How does a protein get a grip on a surface that offers mostly hydrocarbon? That was the problem posed by this site on an AB hydrolase-1 domain-containing protein from the legume tribe Phaseoleae. Helix and strand presented a patch of isoleucine, valine and leucine, with a few polar and charged groups that a binder also had to accommodate.

The target sequence was: MATTKKCLSEALNARSEGSGAETVVLAHGYGMDQSIWDKVVPLLVENYRVVRFDWACAGTVKNQGLYHPVKYSSYEAFADDLITLLHEMNLKAVTFVGNSMSGIIGCIASVKSPQLFNTLVLVGSSPRFLNSDDYEGGFHR

The starting nanobody was: EVQLVESGGGLVQAGESLRLSCAASGSISSYILVGWYRQPPGKQREGVAAIILGPVIYYAESVKGRFAISKANAKNTVYLQMNSLRPEDTAVYYCKVFRVFRNYWGQGTQVTVSS

Structure prediction before any mutation:
Amino acid sequence: MATTKKCLSEALNARSEGSGAETVVLAHGYGMDQSIWDKVVPLLVENYRVVRFDWACAGTVKNQGLYHPVKYSSYEAFADDLITLLHEMNLKAVTFVGNSMSGIIGCIASVKSPQLFNTLVLVGSSPRFLNSDDYEGGFHR
Amino acid sequence: EVQLVESGGGLVQAGESLRLSCAASGSISSYILVGWYRQPPGKQREGVAAIILGPVIYYAESVKGRFAISKANAKNTVYLQMNSLRPEDTAVYYCKVFRVFRNYWGQGTQVTVSS
């Protein structure tokens, strides 16, 4: 049982390294974990506070019950976790770096809670194919 | 440098509709995110709707089923159709685009919904 203030950050293995006025948050892509950033973090910690974590679906997350496939059938559930994590860690106006589909999640989170995000950096991100019948906002001909 | 011009705001009664437009100075097909935000009186700016990487669409829960975001690439314009308006939708509405590390904001258009 985790404390109410740090339940999600501890469950998602959140780590903070380095110092600086600006915070960079690194989010791993599909099928990975935060270790993909191992070679990047040393380059950033000289000038930034660097935060990384594992998404609920990562194999490195100890609590298997945290990931519920129905809850996480959309990007918004992951975006809600990110927002909660940033609040738990008392972070605002971060630079979010998202690999793969984490870029889409970061974009959603930045629309939901604009004050938490200063800028977004998308690395290797591409939209997952969505059924065109589910696409809202329409096609304009 | 990108310039955005919002239009279509105004005063309406509850239950009525408005359509906001945001004309961009450049091609909107190149933007990673195009979106609408609003700032209600005395409150912080909040996200309303966004088109992300083309196929992904986000709506705030308070507007789902009532608002629809769309874009017209040939006109470099993003739209927000606002139906069944409520007094709590009263706000300054801003459009925003995001491309290659940069956010660009419009100046805002006022929407006032009276009961």
């Amino acid at each position: 049982m985790a404390t109410t203030k740090k339940c999600l950050s501890e469950a998602l293995n959140a780590r903070s390294e380095g110092s600086g006025a600006e915070t960079v948050v690194l989010a791993h892509g599909y099928g990975m974990d935060q270790s993909i950033w191992d070679k990047v973090v040393p380059l950033l910690v000289e000038n930034y506070r660097v935060v990384r974590f594992d998404w609920a679906c990562a194999g490195t997350v100890k609590n298997q019950g945290l990931y519920h496939p129905v809850k996480y059938s959309s990007y918004e559930a992951f975006a809600d976790d990110l927002i909660t994590l940033l609040h738990e860690m008392n972070l605002k106006a971060v630079t979010f770096v998202g690999n793969s589909m984490s870029g889409i999640i970061g974009c959603i989170a930045s629309v939901k809670s604009p004050q938490l995000f200063n800028t977004l950096v998308l690395v290797g991100s591409s939209p997952r194919f969505l059924n065109s019948d589910d696409y809202e906002g329409g096609f304009h001909r | 440098e990108v310039q955005l011009v919002e239009s279509g705001g105004g005063l309406v009664q509850a239950g009525e509709s408005l359509r906001l437009s945001c004309a961009a100075s450049g091609s909107i097909s190149s933007y990673i995110l195009v979106g609408w935000y609003r700032q209600p009186p005395g409150k912080q700016r909040e996200g309303v709707a966004a088109i992300i990487l083309g196929p992904v669409i986000y709506y705030a829960e308070s507007v789902k089923g009532r608002f629809a975001i769309s874009k017209a690439n040939a006109k470099n314009t993003v739209y927000l159709q606002m139906n069944s308006l409520r007094p709590e939708d009263t706000a300054v509405y801003y459009c925003k685009v995001f491309r290659v590390f940069r956010n660009y904001w419009g100046q805002g258009t006022q929407v006032t919904v009276s009961s």

All structures and binding outcomes were computed, not measured, and these predictions may be mistaken. Numbering runs sequentially along each chain, without an antibody scheme. Each round mutated the parent, meaning the best nanobody so far.

## Round 1: Hydrophobic exchanges

We began with L33→I + I57→V + F98→L + F101→I. On the target, L33 touched C107, F98 touched L120 and F101 touched V121; I57 had no lasting partner. By the model, the variant was less likely to bind, and it was dropped. The nanobody shifted, I33 added target V111, and I101 left target V121 to graze T119. The smaller CDR3 side chains may have fitted the strand less well, though no mutation was tested alone.

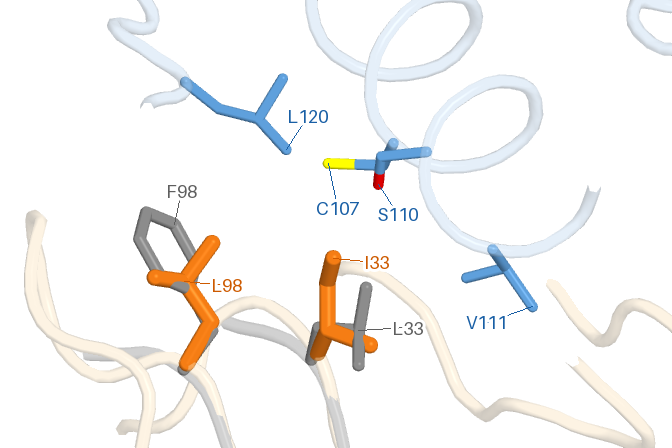
L33→I and F98→L near target C107, V111 and L120, with old side chains gray, new ones orange and target residues blue. Only one of the repeated predictions is pictured each time, with dashes for its possible hydrogen bonds; the description keeps to bonds found in a majority of the models.

## Round 2: Adjacent tyrosines

Next came Y58→T + Y59→R in CDR2. Y58 lay against target E76, V111 and K112, while Y59 made no stable contact. Binding became less likely in the model, so the parent stayed. In a shifted pose, T58 hydrogen-bonded to target E76 and kept V111 but lost K112, and binder V56 reached target I108. A hydrogen bond perhaps could not replace the ring's broad surface.

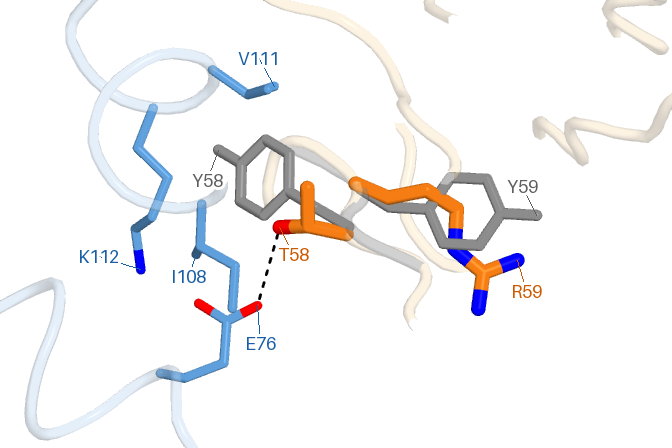
Y58→T and Y59→R with target E76, I108, V111 and K112.

## Round 3: Tyrosines and a serine

In L33→Y + L53→Y + G54→S + I57→Y, only the leucines had been engaged: L33 with target C107, and L53 with target I104 and P127. The model judged this variant far less likely to bind. It could not place the nanobody reliably, so crowding by the new rings was only a guess.

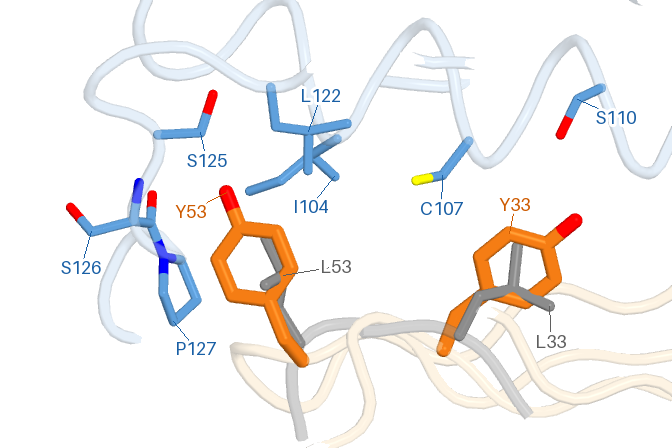
L53→Y and L33→Y with target I104, C107, L122 and P127.

## Round 4: Serine and methionine

G54→S + Y58→M changed a glycine without steady contacts and the ring covering target E76, V111 and K112. The predicted chance of binding fell sharply, and no trustworthy pose emerged. Flexible methionine may have been a poor substitute for a flat ring, or serine may have restricted the loop.

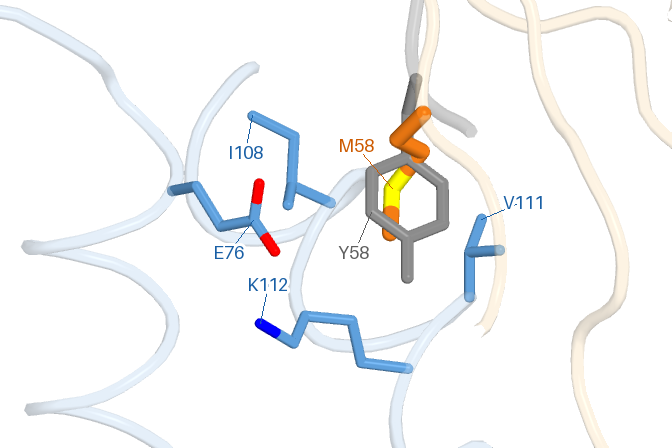
Y58→M with target E76, I108, V111 and K112.

## Round 5: Across CDR1 and CDR2

Then came I32→E + A50→P + L53→W + Y58→I. I32 rested on target L122, A50 on V111, L53 on I104 and P127, and Y58 on E76, V111 and K112. This nanobody was much less likely to bind, by the model, and its position was uncertain. A charge beside leucine, a constrained backbone and altered packing were all plausible causes.

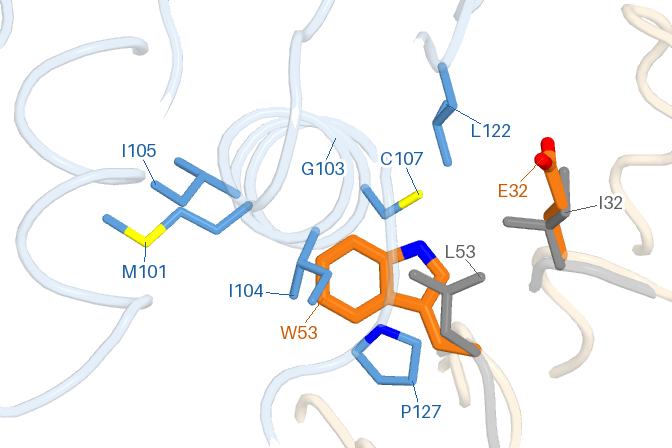
L53→W and I32→E with target I104, C107, L122 and P127.

## Round 6: Polar side chains

I28→T + P55→E altered residues that had no regular contact with the target. The model found the result more likely to bind, and it became the parent. T28 remained unengaged, while E55 met target P127. Binder L33 also gained target V111, and binder L53 gained target L122. Removing proline may have let CDR2 settle closer, although T28 could also have contributed.

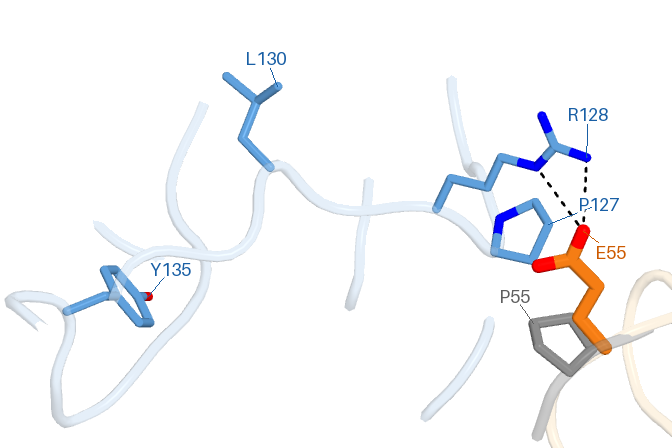
P55→E with target P127, R128, L130 and Y135.

## Round 7: Glycine and threonine

The next pair was S30→G + F101→T. S30 had no steady partner; F101 leaned on target V121 and made a backbone hydrogen bond to T119. Predicted binding grew more likely, and both mutations were carried forward. T101 kept the hydrogen bond without the V121 packing, and binder Q44 regained target Q115. Meanwhile, binder L53 lost target L122 and P127, and E55 lost P127. These contacts did not explain the gain.

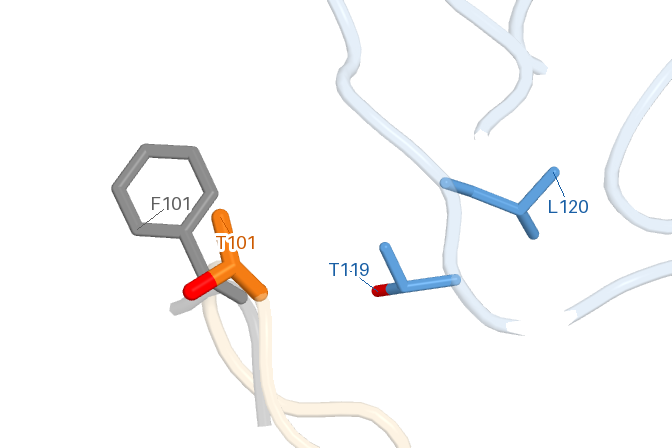
F101→T with target T119 and L120.

## Round 8: Rings to isoleucine

Y31→I + F98→I replaced an unengaged tyrosine and the phenylalanine resting on target L120. The variant came out less likely to bind in the model and was set aside. The pose moved, I98 only brushed L120, and binder T101 lost its bond to target T119, though binder L53 recovered target L122. A looser CDR3 was one tentative reading.

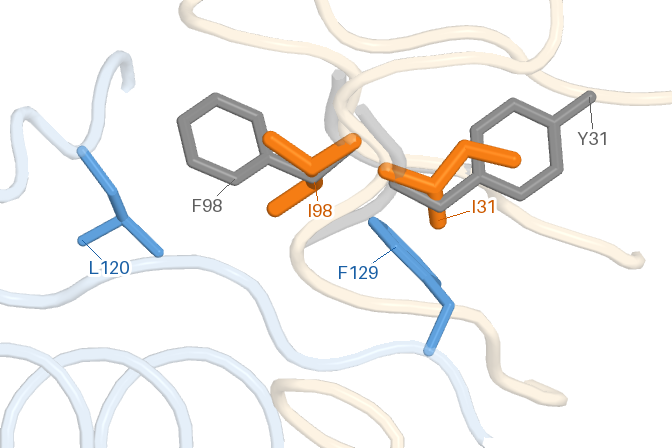
F98→I and Y31→I with target L120 and F129.

## Round 9: Smaller side chains in CDR2

With I52→V + V56→G, attention moved to the helix, where I52 touched target C107 and I108. V56 touched target I104, along with Y75. The model made binding far less likely and offered no dependable pose. Trimming both side chains probably removed hydrophobic surface that had covered the helix.

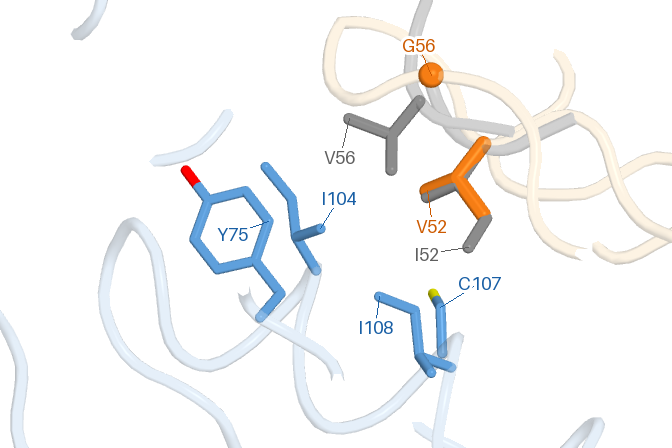
I52→V and V56→G with target Y75, I104, C107 and I108.

## Round 10: CDR1 and CDR3 together

S29→F + Y31→I + F98→I + V100→L extended the pair from round 8. S29 and Y31 lacked stable contacts, F98 lay on target L120, and V100 skimmed it. This combination was more likely to bind, by the model, and became the parent.

F29 and I31 found no steady partners, and I98 and L100 barely reached L120. As in round 8, binder L53 gained target L122 and binder T101 lost its hydrogen bond, so those changes could not explain the opposite outcomes. The difference lay with F29, L100 or both, perhaps through loop shape.

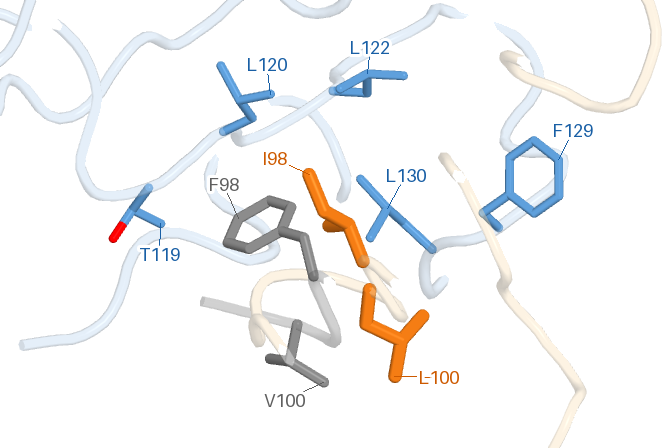
F98→I and V100→L with target T119, L120, L122 and F129.

## Round 11: Prolines in CDR1

Next was G30→P + L33→P + L53→M + L100→F. G30 was unengaged, L33 grazed target C107, S110 and V111, L53 bridged target I104 and L122, and L100 brushed target L120. Modelled binding became far less likely, with no reliable placement. The prolines may have distorted CDR1, but their effect could not be separated from the others.

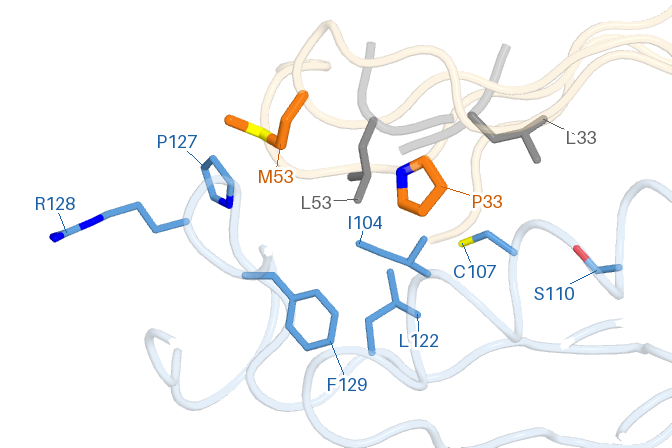
L53→M and L33→P with target I104, C107, S110 and L122.

## Round 12: Isoleucine and alanine

V34→I + T101→A changed a valine without target partners and a threonine lightly touching target T119, L120 and V121. The model saw binding as about equally likely, so the parent stayed. I34 remained unengaged, and A101 grazed the same residues plus target G137. Binder K64 formed a salt bridge with target E76, and binder I98 settled onto L120. The threonine hydroxyl seemed dispensable.

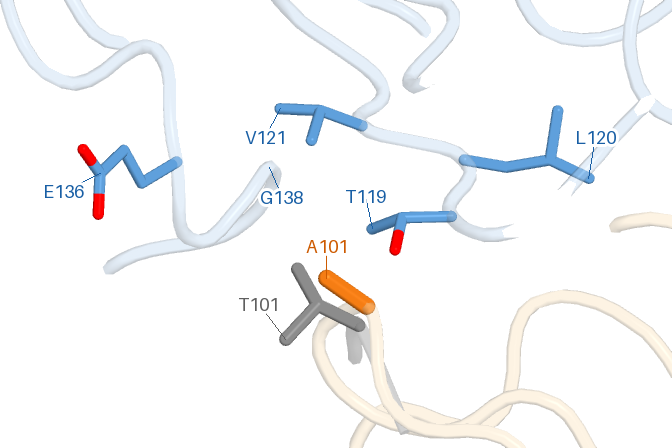
T101→A with target T119, L120 and V121.

## Round 13: Asparagine and histidine

Before L53→N + Y58→H, L53 spanned target I104 and L122, and Y58 covered target I108, V111 and K112. The mutant was much less likely to bind, according to the model. In its shifted pose, N53 traded target L122 for F129, and H58 lost I108. Binder V56 left target I104, and binder N103 lost its hydrogen bond to the target's N118 backbone. Smaller, more polar side chains probably suited this oily patch poorly.

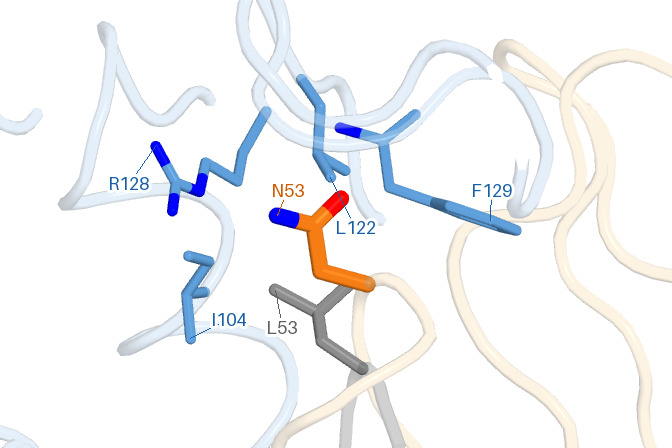
L53→N with target I104, L122, R128 and F129.

## Round 14: A hydroxyl and a charge

Y58→F + T101→R changed the ring over target I108, V111 and K112, and the threonine skimming target T119 through V121. The modelled likelihood of binding dropped. The nanobody moved, yet F58 kept those partners and added target E76, R101 met target V121, and binder K64 paired with E76. The contacts gave no clear reason for the decline.

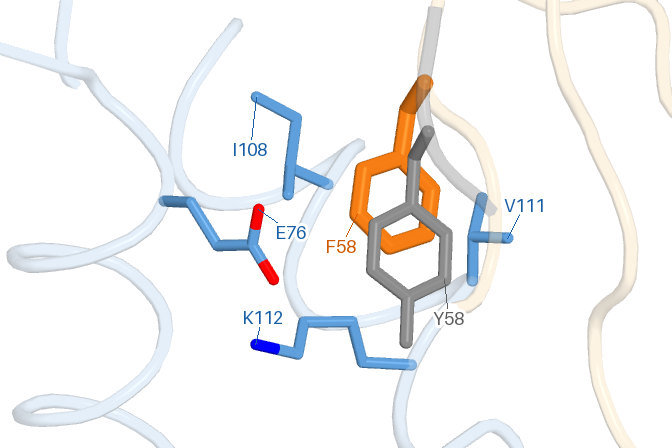
Y58→F with target E76, I108, V111 and K112.

## Round 15: Larger side chains

In I31→L + A50→V + Y58→W + T101→I, only I31 had lacked a partner. A50 touched target V111, Y58 covered I108, V111 and K112, and T101 skimmed the target strand. By the model, binding was less likely. Those contacts survived, and W58 added a hydrogen bond to target E76, but binder Y37 lost target P114. Extra bulk around V111 may have disturbed the framework's fit.

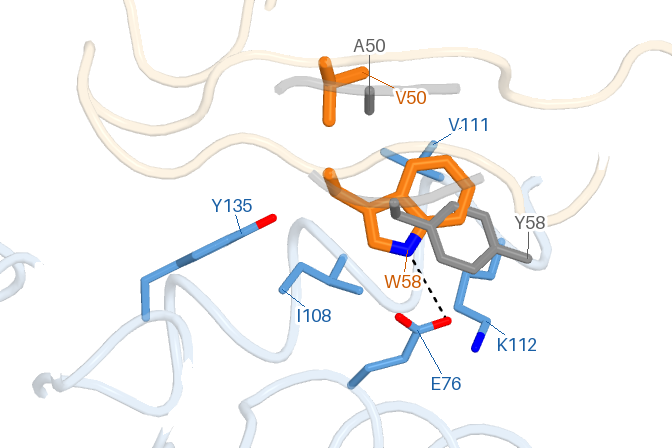
Y58→W and A50→V with target E76, I108, V111 and K112.

## Round 16: Serine and arginine at the helix

G30→A + I31→P + I52→S + Y58→R combined unengaged CDR1 positions with I52, which touched target I104, C107 and I108, and Y58, which touched I108, V111 and K112. The model rated the variant far less likely to bind and could not settle on a pose. Polar replacements plausibly spoiled the helix packing, though proline might also have mattered.

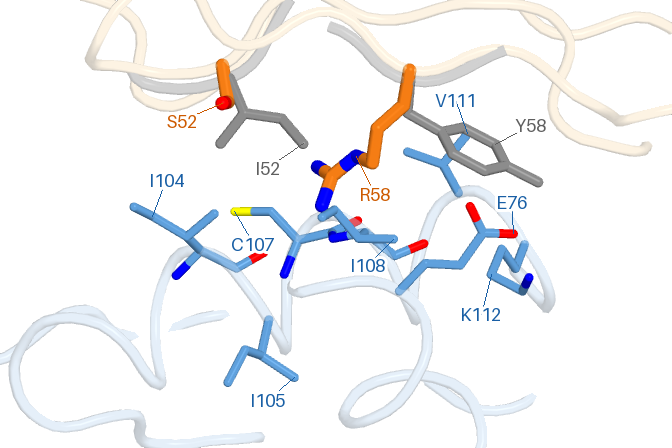
Y58→R and I52→S with target I104, C107, I108, V111 and K112.

## Round 17: A ring at position 52

Then came G30→P + L33→I + I52→F + I98→V. I52 sat against target I104, C107 and I108; L33 grazed the same helix, I98 grazed target L120, and G30 had no partner. The computed chance of binding fell steeply, leaving no credible pose. Phenylalanine may have been the wrong shape for that spot, or proline may have strained CDR1.

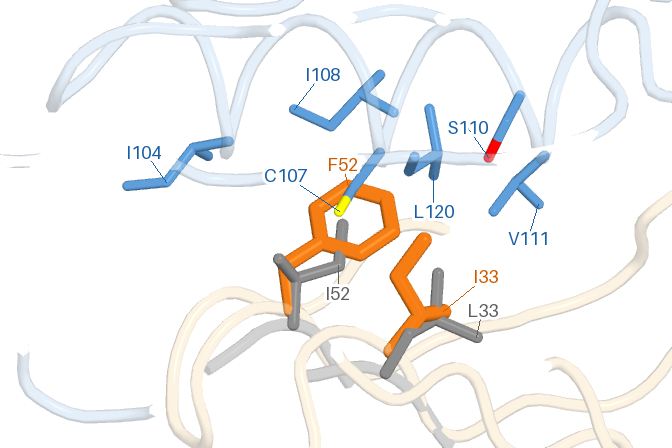
I52→F and L33→I with target I104, C107, I108 and V111.

## Round 18: Isoleucine and arginine

V56→I + L100→R changed the valine on target I104 and the leucine just reaching target L120. The variant was about as likely to bind as its parent, by the model, and was not kept. Both contacts persisted, and binder K64 made a salt bridge to target E76. Position 100 was probably exposed enough to tolerate a charge.

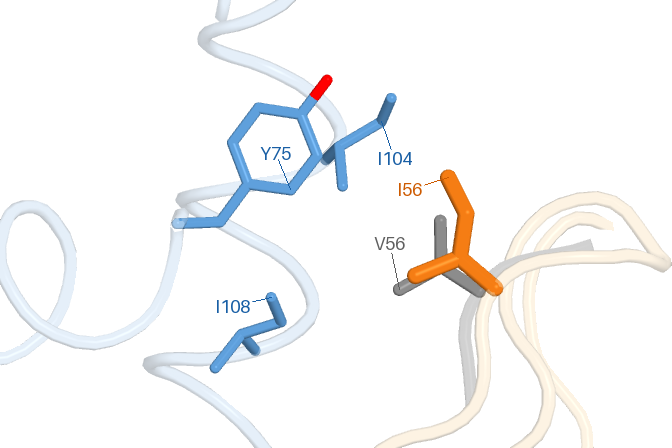
V56→I with target Y75, I104 and I108.

## What the predictions favored

The best design came from round 10 and carried I28→T + S29→F + S30→G + Y31→I + P55→E + F98→I + V100→L + F101→T. By the model, it was far more likely to bind than the starting nanobody, with a confidently predicted interface.

Its sequence was: EVQLVESGGGLVQAGESLRLSCAASGSTFGIILVGWYRQPPGKQREGVAAIILGEVIYYAESVKGRFAISKANAKNTVYLQMNSLRPEDTAVYYCKVIRLTRNYWGQGTQVTVSS

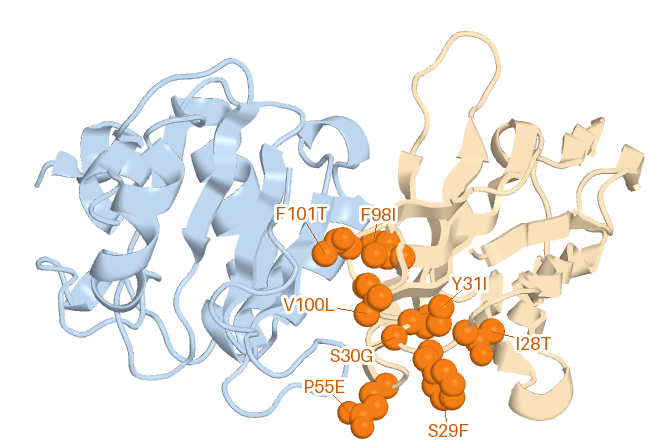
The final complex, with the target pale blue, the binder pale orange and side chains that differ from the start as orange spheres.

The predictions favored a hydrophobic CDR2 face: isoleucine at 52 against target I104, C107 and I108, leucine at 53 bridging I104 and L122, and valine or isoleucine at 56 on I104. They also favored a small alanine at 50 beside target V111, and tyrosine at 58 across I108, V111 and K112. Every variant altering binder position 50, 52, 53 or 58 fared worse, although none isolated a single mutation.

Around that core, binder I32 met target L122, Y37 met V111 and P114, and Q44 met Q115. Binder G47 and N103 hydrogen-bonded to the target backbone at V111 and N118, respectively. CDR3 did not need rings at 98 or 101, and a small residue sufficed at 101.

For this target, then, the model favored keeping the helix-facing core and varying the loop positions around it. It disfavored combinations that shrank that core, made it more polar, added larger rings to it or put proline into CDR1, and an extra hydrogen bond or salt bridge to target E76 was never enough to improve on the parent.